# Substitutions in a minibinder against human Hikeshi

The target was human Protein Hikeshi (HIKESHI).

Target sequence: MFGCLVAGRLVQTAAQQVAEDKFVFDLPDYESINHVVVFMLGTIPFPEGMGGSVYFSYPDSNGMPVWQLLGFVTNGKPSAIFKISGLKSGEGSQHPFGAMNIVRTPSVAQIGISVELLDSMAQQTPVGNAAVSSVDSFTQFTQKMLDNFYNFASSFAVSQAQMTPSPSEMFIPANVVLKWYENFQRRLAQNPLFW

Starting binder sequence: SPIQEEFEKLMEEARELMHEALRLYEKGDKEEALELFEKAAELYEKAAELAKKNNDPESYKRAIQSALFAQKYAELIQRELER

Co-folded model of the target and the binder:
């Protein structure tokens, strides 16, 4: 349903579903992270009148989770970029994850997504400076994310001699990733808002 | 308590149906997914009735919210099938 991306890291598409309406991504080495992208995969939309509240969580000095509301994703805005670099010692927000038995490694941060009614989300106030709304900031982050995706995909390229063919398996030639990357960069440079 | 044990059993069964329904929906098996969302909503509603009998307003609220979530997906799929 959701994806989570940090520049320089593997994209995460397998959230831990901690309830029917709540999803969590782990963020190891969170102190090195400045921005995180949360997006809908596009396979499952939110139900009508619902959307996603996005939270950031980190362990305090006692190892207890501190949760902060970053912002929202909806069917109308299915992706968002959040700045987390200033939040790693901030105050907690009210949040829906506190009573849940979430599997958590100490010293690992988390992104939590709670599917909620849009009317309920309208009553919530994200922590300051979490959302990135500038077109220039989004363009710069998108270019860094594309560089990361290209480097990631290229690291998994295999020669035909190393492939184990199977009728149910498909493979992507490494040069297709490069072509996609170059085309996307060109389009983004011509129109930063084409997405 | 026997009521609390039945509540947890219903919630777990409904959660399993929700997981399978979402998997079927993602796969494009909309008619099967609809059936499972509707069944999950029924089980969540039964769980809500048990929570009400047990004077447990937090469990009641969770079960009702889960039922609403299942019903909203059932409504979405039903509209998609009618197109």
């Amino acid at each position: 349903m959701f994806g989570c991306l940090v520049a320089g890291r593997l994209v995460q598409t397998a959230a831990q579903q901690v309830a029917e309406d709540k999803f969590v991504f782990d963020l190891p080495d969170y102190e090195s992270i400045n921005h995180v992208v949360v997006f809908m995969l596009g396979t499952i939309p939110f139900p009508e009148g619902m959307g996603g509240s996005v939270y950031f969580s980190y362990p305090d000095s006692n190892g207890m989770p501190v949760w902060q509301l970053l912002g929202f994703v909806t069917n109308g805005k299915p992706s968002a970029i959040f700045k987390i670099s200033g939040l790693k010692s901030g105050e907690g927000s009210q949040h829906p994850f506190g009573a849940m038995n979430i599997v958590r490694t100490p010293s690992v941060a988390q992104i939590g997504i709670s599917v909620e009614l849009l009317d309920s989300m309208a009553q919530q106030t994200p922590v300051g400076n979490a959302a990135v709304s500038s077109v220039d900031s989004f363009t710069q982050f998108t270019q860094k994310m594309l560089d990361n995706f290209y480097n990631f995909a290229s690291s998994f390229a295999v020669s035909q001699a190393q492939m184990t063919p199977s009728p149910s398996e498909m493979f992507i030639p490494a040069n297709v990733v490069l072509k996609w990357y170059e085309n996307f960069q060109r389009r983004l440079a011509q129109n930063p808002l084409f997405w | 308590s026997p009521i609390q044990e039945e509540f947890e059993k219903l919630m777990e069964e409904a959660r399993e149906l929700m997981h399978e329904a979402l998997r079927l929906y993602e796969k494009g098996d909309k008619e099967e997914a609809l059936e499972l969302f509707e069944k999950a909503a029924e089980l969540y509603e039964k769980a809500a009735e048990l929570a009400k009998k047990n004077n447990d307003p937090e469990s009641y609220k969770r079960a009702i919210q889960s039922a609403l979530f299942a019903q909203k997906y059932a409504e979405l799929i039903q509209r998609e099938l009618e197109r």

Every structure and every effect on binding described here was computed rather than measured.

## E26N and L76I

Were the binder to take on E26N and L76I, the predicted result would be a loss of binding. In the starting template, E26 on helix 1 hydrogen-bonded to the target's T43 and lay against T43 and I44, while L76 on helix 3 only grazed the target's P45. The new design could not be placed reliably. The shorter asparagine may have fallen short of T43, though its effect could not be separated from that of L76I. Neither substitution was kept.

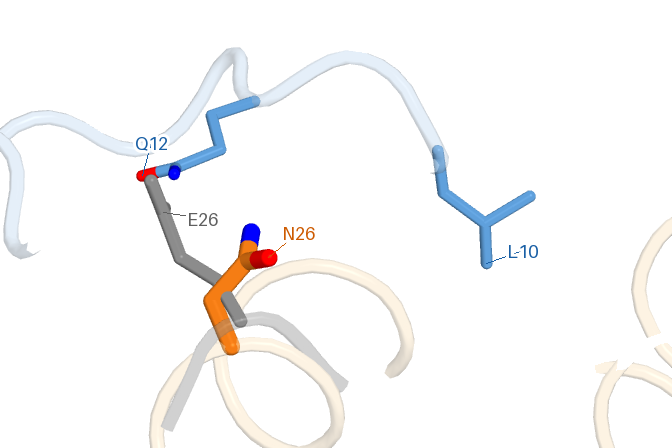
E26N near target L10 and Q12, with the old binder laid onto the new pose, the old side chain in gray, the new one in orange and target residues in blue. In every panel, a dashed line is a polar contact in that particular model; the description keeps to bonds found in a majority of the models.

## R15E and Y25V

Against Hikeshi, R15E with Y25V was computed to be unfavorable. Both positions were on helix 1, where R15 had brushed the target's E20 and Y25 had rested on its I44. No convincing binding mode emerged. A glutamate near E20 could have been repelled, and valine probably lacked the reach to cover I44. The starting design remained the template.

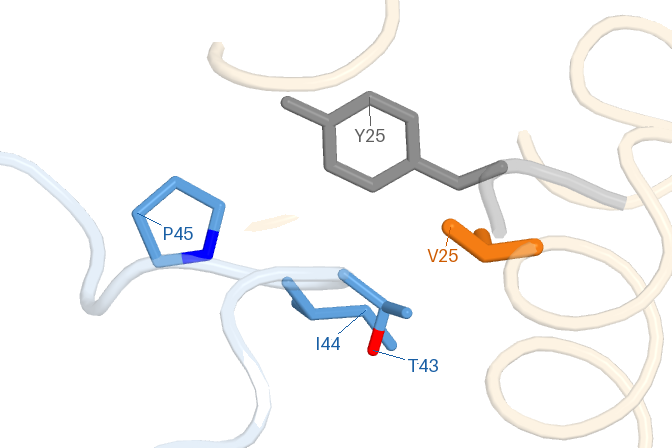
Y25V beside target T43, I44 and P45.

## S66Y and L76M

With S66Y and L76M in place on helix 3, predicted binding rose. S66 had hydrogen-bonded to the target's E20; tyrosine gave up that bond but spread across both E20 and D21. Methionine, longer and more flexible than leucine, settled onto the target's P45.

Elsewhere, the binder's R15 came to lie against target E20, its Y44 lost a hydrogen bond to that residue, and its R62 no longer sat near the like charge of target K22. Broader packing plausibly outweighed the lost bonds, although neither substitution could be credited alone. This design became the template.

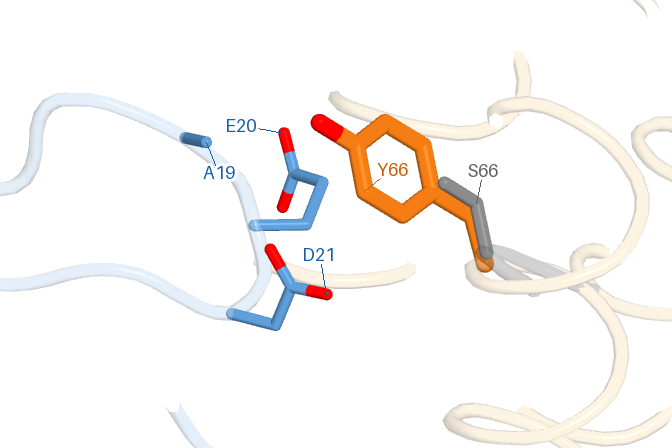
S66Y beside target A19, E20 and D21.

## K72Q and M76L

Were the template to take on K72Q and M76L, the expected result would be a large loss of binding. On helix 3, K72 had lain against the target's P47 and M50, presumably using the hydrocarbon stretch of its side chain, and M76 had covered the target's P45. Glutamine offered less nonpolar length, and leucine had made little contact earlier. Both might have loosened the packing, but the modelled complex was too uncertain to show it. The template was retained.

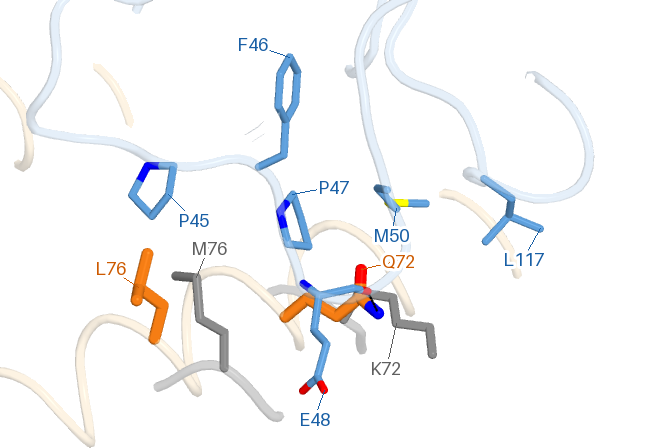
K72Q and M76L with target P45, F46, P47, E48, M50 and L117.

## K72V and M76L

Pairing K72V with M76L was predicted to be strongly unfavorable. The same contacts with target P45, P47 and M50 were at stake, and again the binder found no well-defined position. Valine is nonpolar but short, so reach may have mattered at position 72. Because both designs also carried M76L, however, neither isolated the lysine's contribution. K72 and M76 stayed.

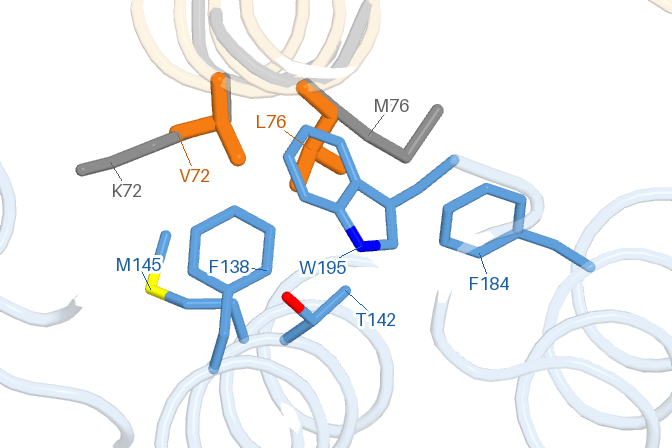
K72V and M76L near target F138, T142, M145, F184 and W195, with the old binder superposed on the new pose.

## Q65E and Y73I

With Q65E and Y73I on helix 3, modelled binding fell sharply. Q65 had made no consistent contact, whereas Y73 had leaned on the target's I44 and P47 and hydrogen-bonded to the backbone of its P45. The new design had no trustworthy placement. Isoleucine could supply neither the ring nor the hydroxyl, and E65 may have added repulsion near the target's acidic E20 and D21. The pair was dropped.

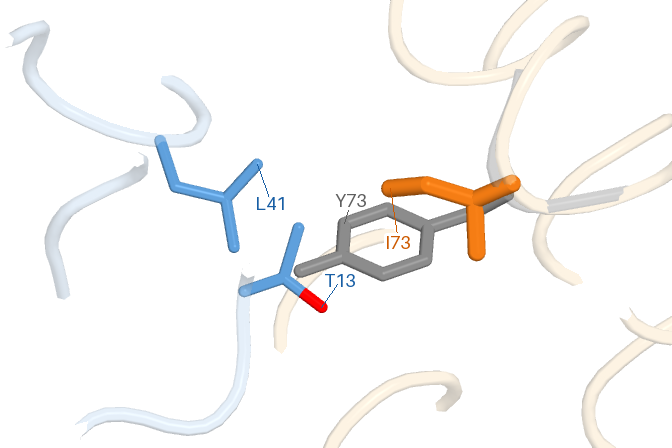
Y73I near target T13 and L41, with the old binder overlaid on the new pose.

## H19Y and Q65R

Were the binder to acquire H19Y and Q65R, the predicted result would be a large improvement in binding. On helix 1, H19 had hydrogen-bonded to the target's E20; tyrosine instead lay along the adjoining target strand, on Q17 and A19. On helix 3, arginine replaced an idle glutamine, forming a salt bridge with target D21 and a hydrogen bond to the backbone of target V115. These gains apparently outweighed its closeness to the target's positive K22.

The binder's M18 and Y44 also closed in on target E20, with Y44 regaining its hydrogen bond. Both substitutions entered the template, their separate shares unresolved.

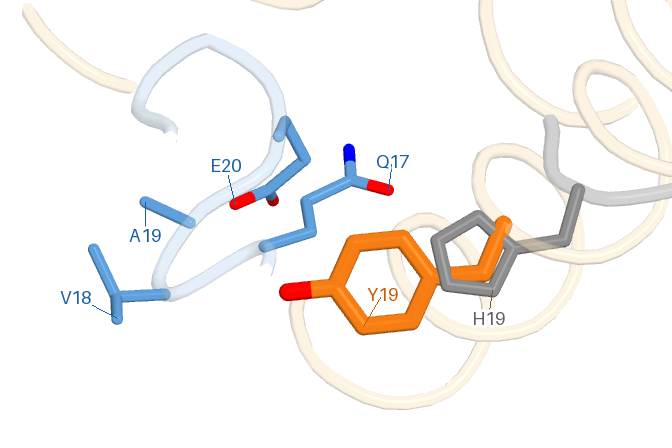
H19Y beside target Q17, V18, A19 and E20.

## E26Y and R65Q

For this target, E26Y with R65Q was computed to be highly unfavorable. The design removed polar anchors from two helices: the carboxylate that had bonded to target T43, and the guanidinium that had engaged target D21. Glutamine could not form a salt bridge, and tyrosine may have fitted poorly beside T43, but no dependable structure was available to decide between these explanations. The template stood.

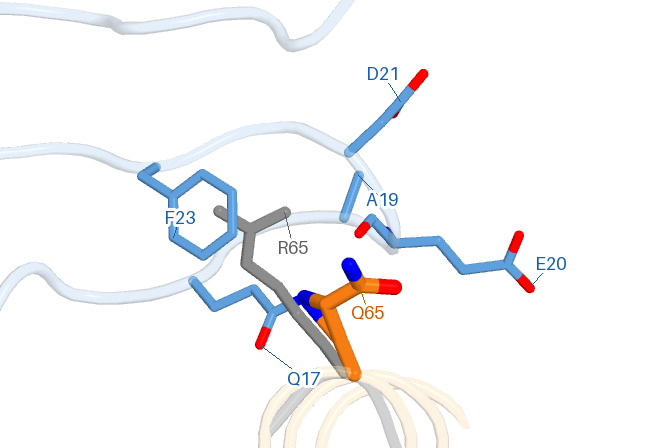
R65Q near target Q17, A19, E20, D21 and F23, with the old binder laid onto the new pose.

## R65Q and F69D

With R65Q and F69D in place, predicted binding dropped steeply. F69 had projected from helix 3 into the middle of the site, touching the target's D21, P47, M50 and V115. The binder's position now became uncertain. Aspartate would have brought a negative charge onto a largely nonpolar patch beside target D21, just as that residue lost its partner, the binder's R65. Neither substitution was carried forward.

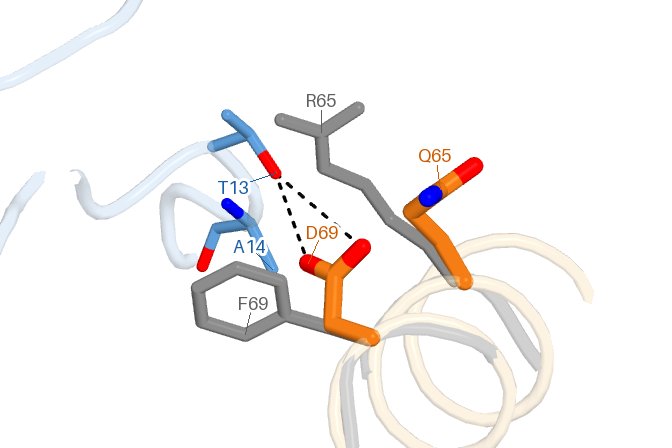
F69D and R65Q near target T13 and A14, with the old binder superposed on the new pose.

## M18F

Were the template to take on M18F alone, the computed result would be better binding. This helix 1 position lay against the target's E20 both before and after. The neighboring binder residue, Y19, picked up a contact with E20 too, while the binder's Y66 lost a hydrogen bond it had by then formed to target D21. The more rigid ring may have firmed up the local packing, but the contacts did not clearly explain the gain. F18 joined the template.

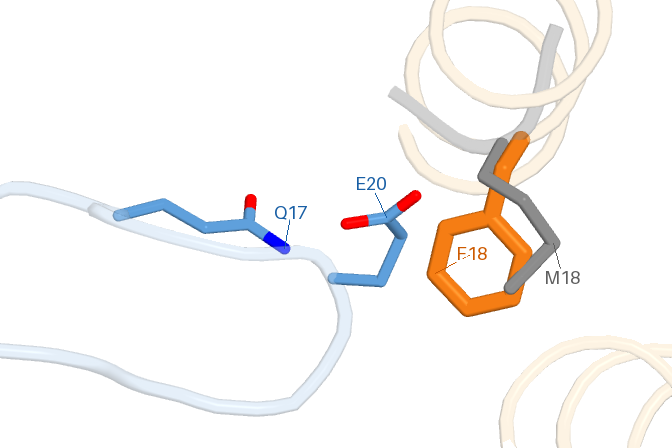
M18F beside target Q17 and E20.

## R65F

On its own, R65F was predicted to be very unfavorable. Phenylalanine could reproduce neither the salt bridge to target D21 nor the hydrogen bond to the backbone of target V115, and the design no longer docked convincingly. As a single substitution, it suggested that this helix 3 position depended on arginine's charge and hydrogen-bond donors more than on its bulk. R65 was kept.

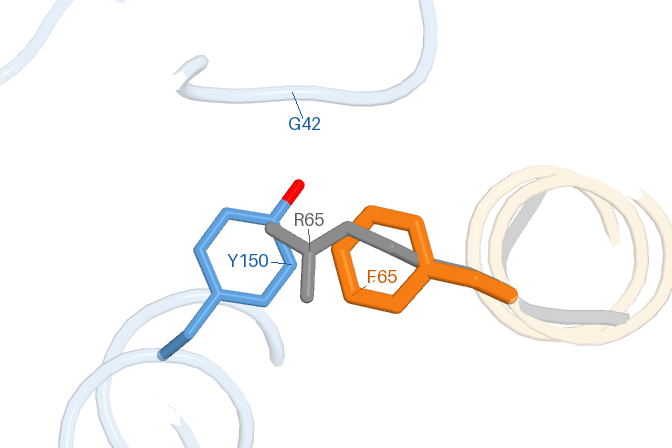
R65F near target G42 and Y150, with the old binder overlaid on the new pose.

## F69R and R79K

With F69R and R79K on helix 3, expected binding fell a long way. F69 had covered the target's P47, M50 and V115 as well as E20 and D21, and R79 had formed a salt bridge with target E48. The new arrangement was too doubtful to interpret. Since lysine preserved the charge at position 79, placing arginine on the nonpolar patch seemed the likelier cause, though it was not tested alone. The template did not change.

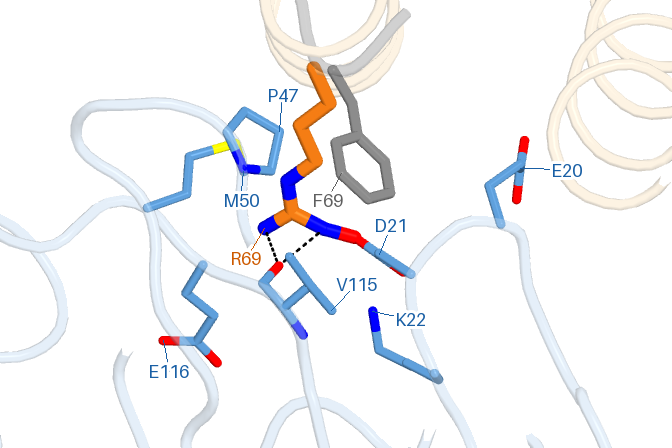
F69R among target E20, D21, K22, P47, M50, V115 and E116.

## F69H

Were the binder to carry F69H, the predicted result would be weaker binding. Histidine still touched the target's D21, M50 and V115 but lost phenylalanine's contacts with E20 and P47. The effect spread along helix 3: Y66 came away from target D21, and Y73 lost its hydrogen bond to the backbone of target P45. A smaller, more polar ring seemed to fill the site only partly, and F69 stayed.

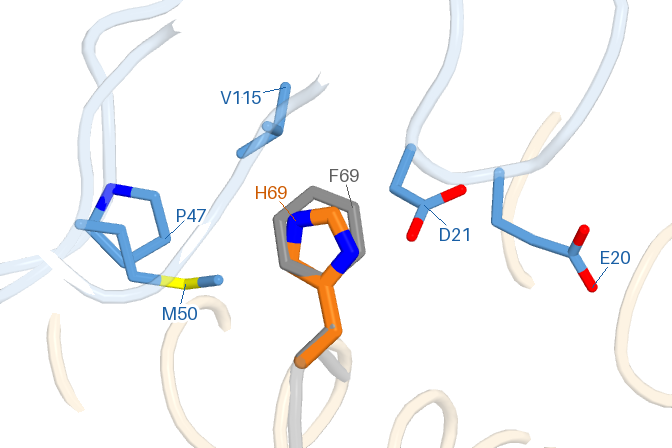
F69H among target E20, D21, P47, M50 and V115.

## E26H and Y73F

Against Hikeshi, E26H with Y73F was modelled as strongly unfavorable. On helix 3, phenylalanine kept the ring that had met target I44 and P47 but lacked the hydroxyl for the P45 backbone. On helix 1, histidine replaced the glutamate bonded to target T43. No reliable complex resulted, perhaps because two hydrogen bonds to the same target loop were disturbed together. Neither substitution was adopted.

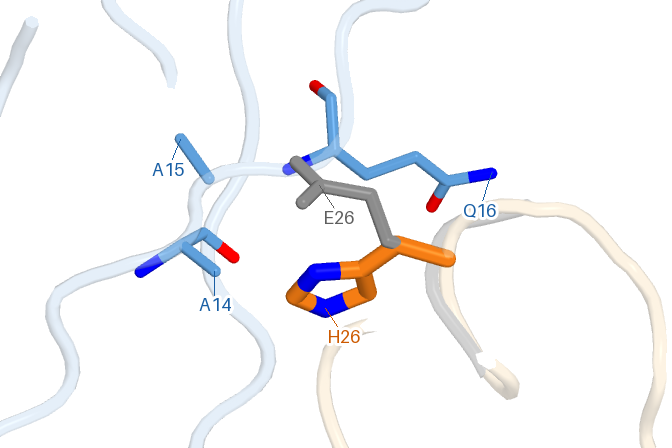
E26H near target A14, A15 and Q16, with the old binder laid onto the new pose.

## What the predictions favored

The best design carried M18F, H19Y, Q65R, S66Y and L76M. Its interface was modelled with confidence, and it was predicted to bind far better than the starting design.

Final binder sequence: SPIQEEFEKLMEEARELFYEALRLYEKGDKEEALELFEKAAELYEKAAELAKKNNDPESYKRAIRYALFAQKYAEMIQRELER

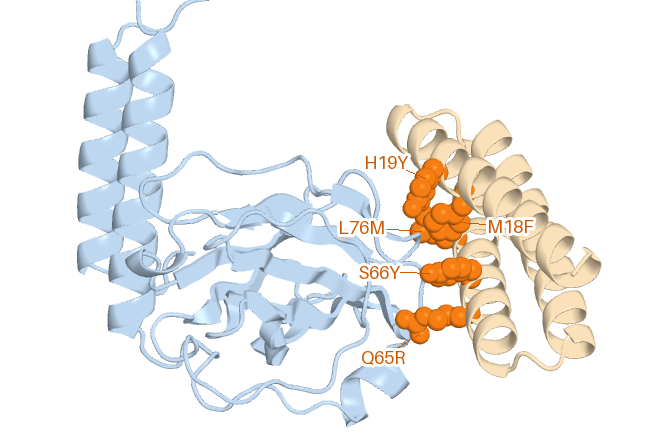
The whole final complex, with the target in pale blue, the binder in pale orange and the side chains that differ from the start as orange spheres.

The predictions favored a binder that engaged two target loops, mainly through helices 1 and 3. Single substitutions gave the clearest preferences: a nonpolar ring, F69, over target P47, M50 and V115; a long, positive hydrogen-bond donor, R65, beside target D21; and phenylalanine over methionine at binder position 18.

Paired substitutions gave less direct support for the rest. Around the target's E20 loop and adjoining strand, they favored tyrosines at binder positions 19 and 66 and arginine at 15. Along the target's T43 to E48 loop, they favored the binder's E26 and Y73 for hydrogen bonds and its Y25, K72 and M76 for long-reaching packing, with R79 meeting target E48.

The changes to avoid, by these predictions, were a charged or more polar residue at binder position 69 and loss of arginine at 65. Less certainly, they included acidic side chains near target E20 and D21, shorter side chains over target I44, P45 and P47, and removal of the groups that hydrogen-bonded to that loop.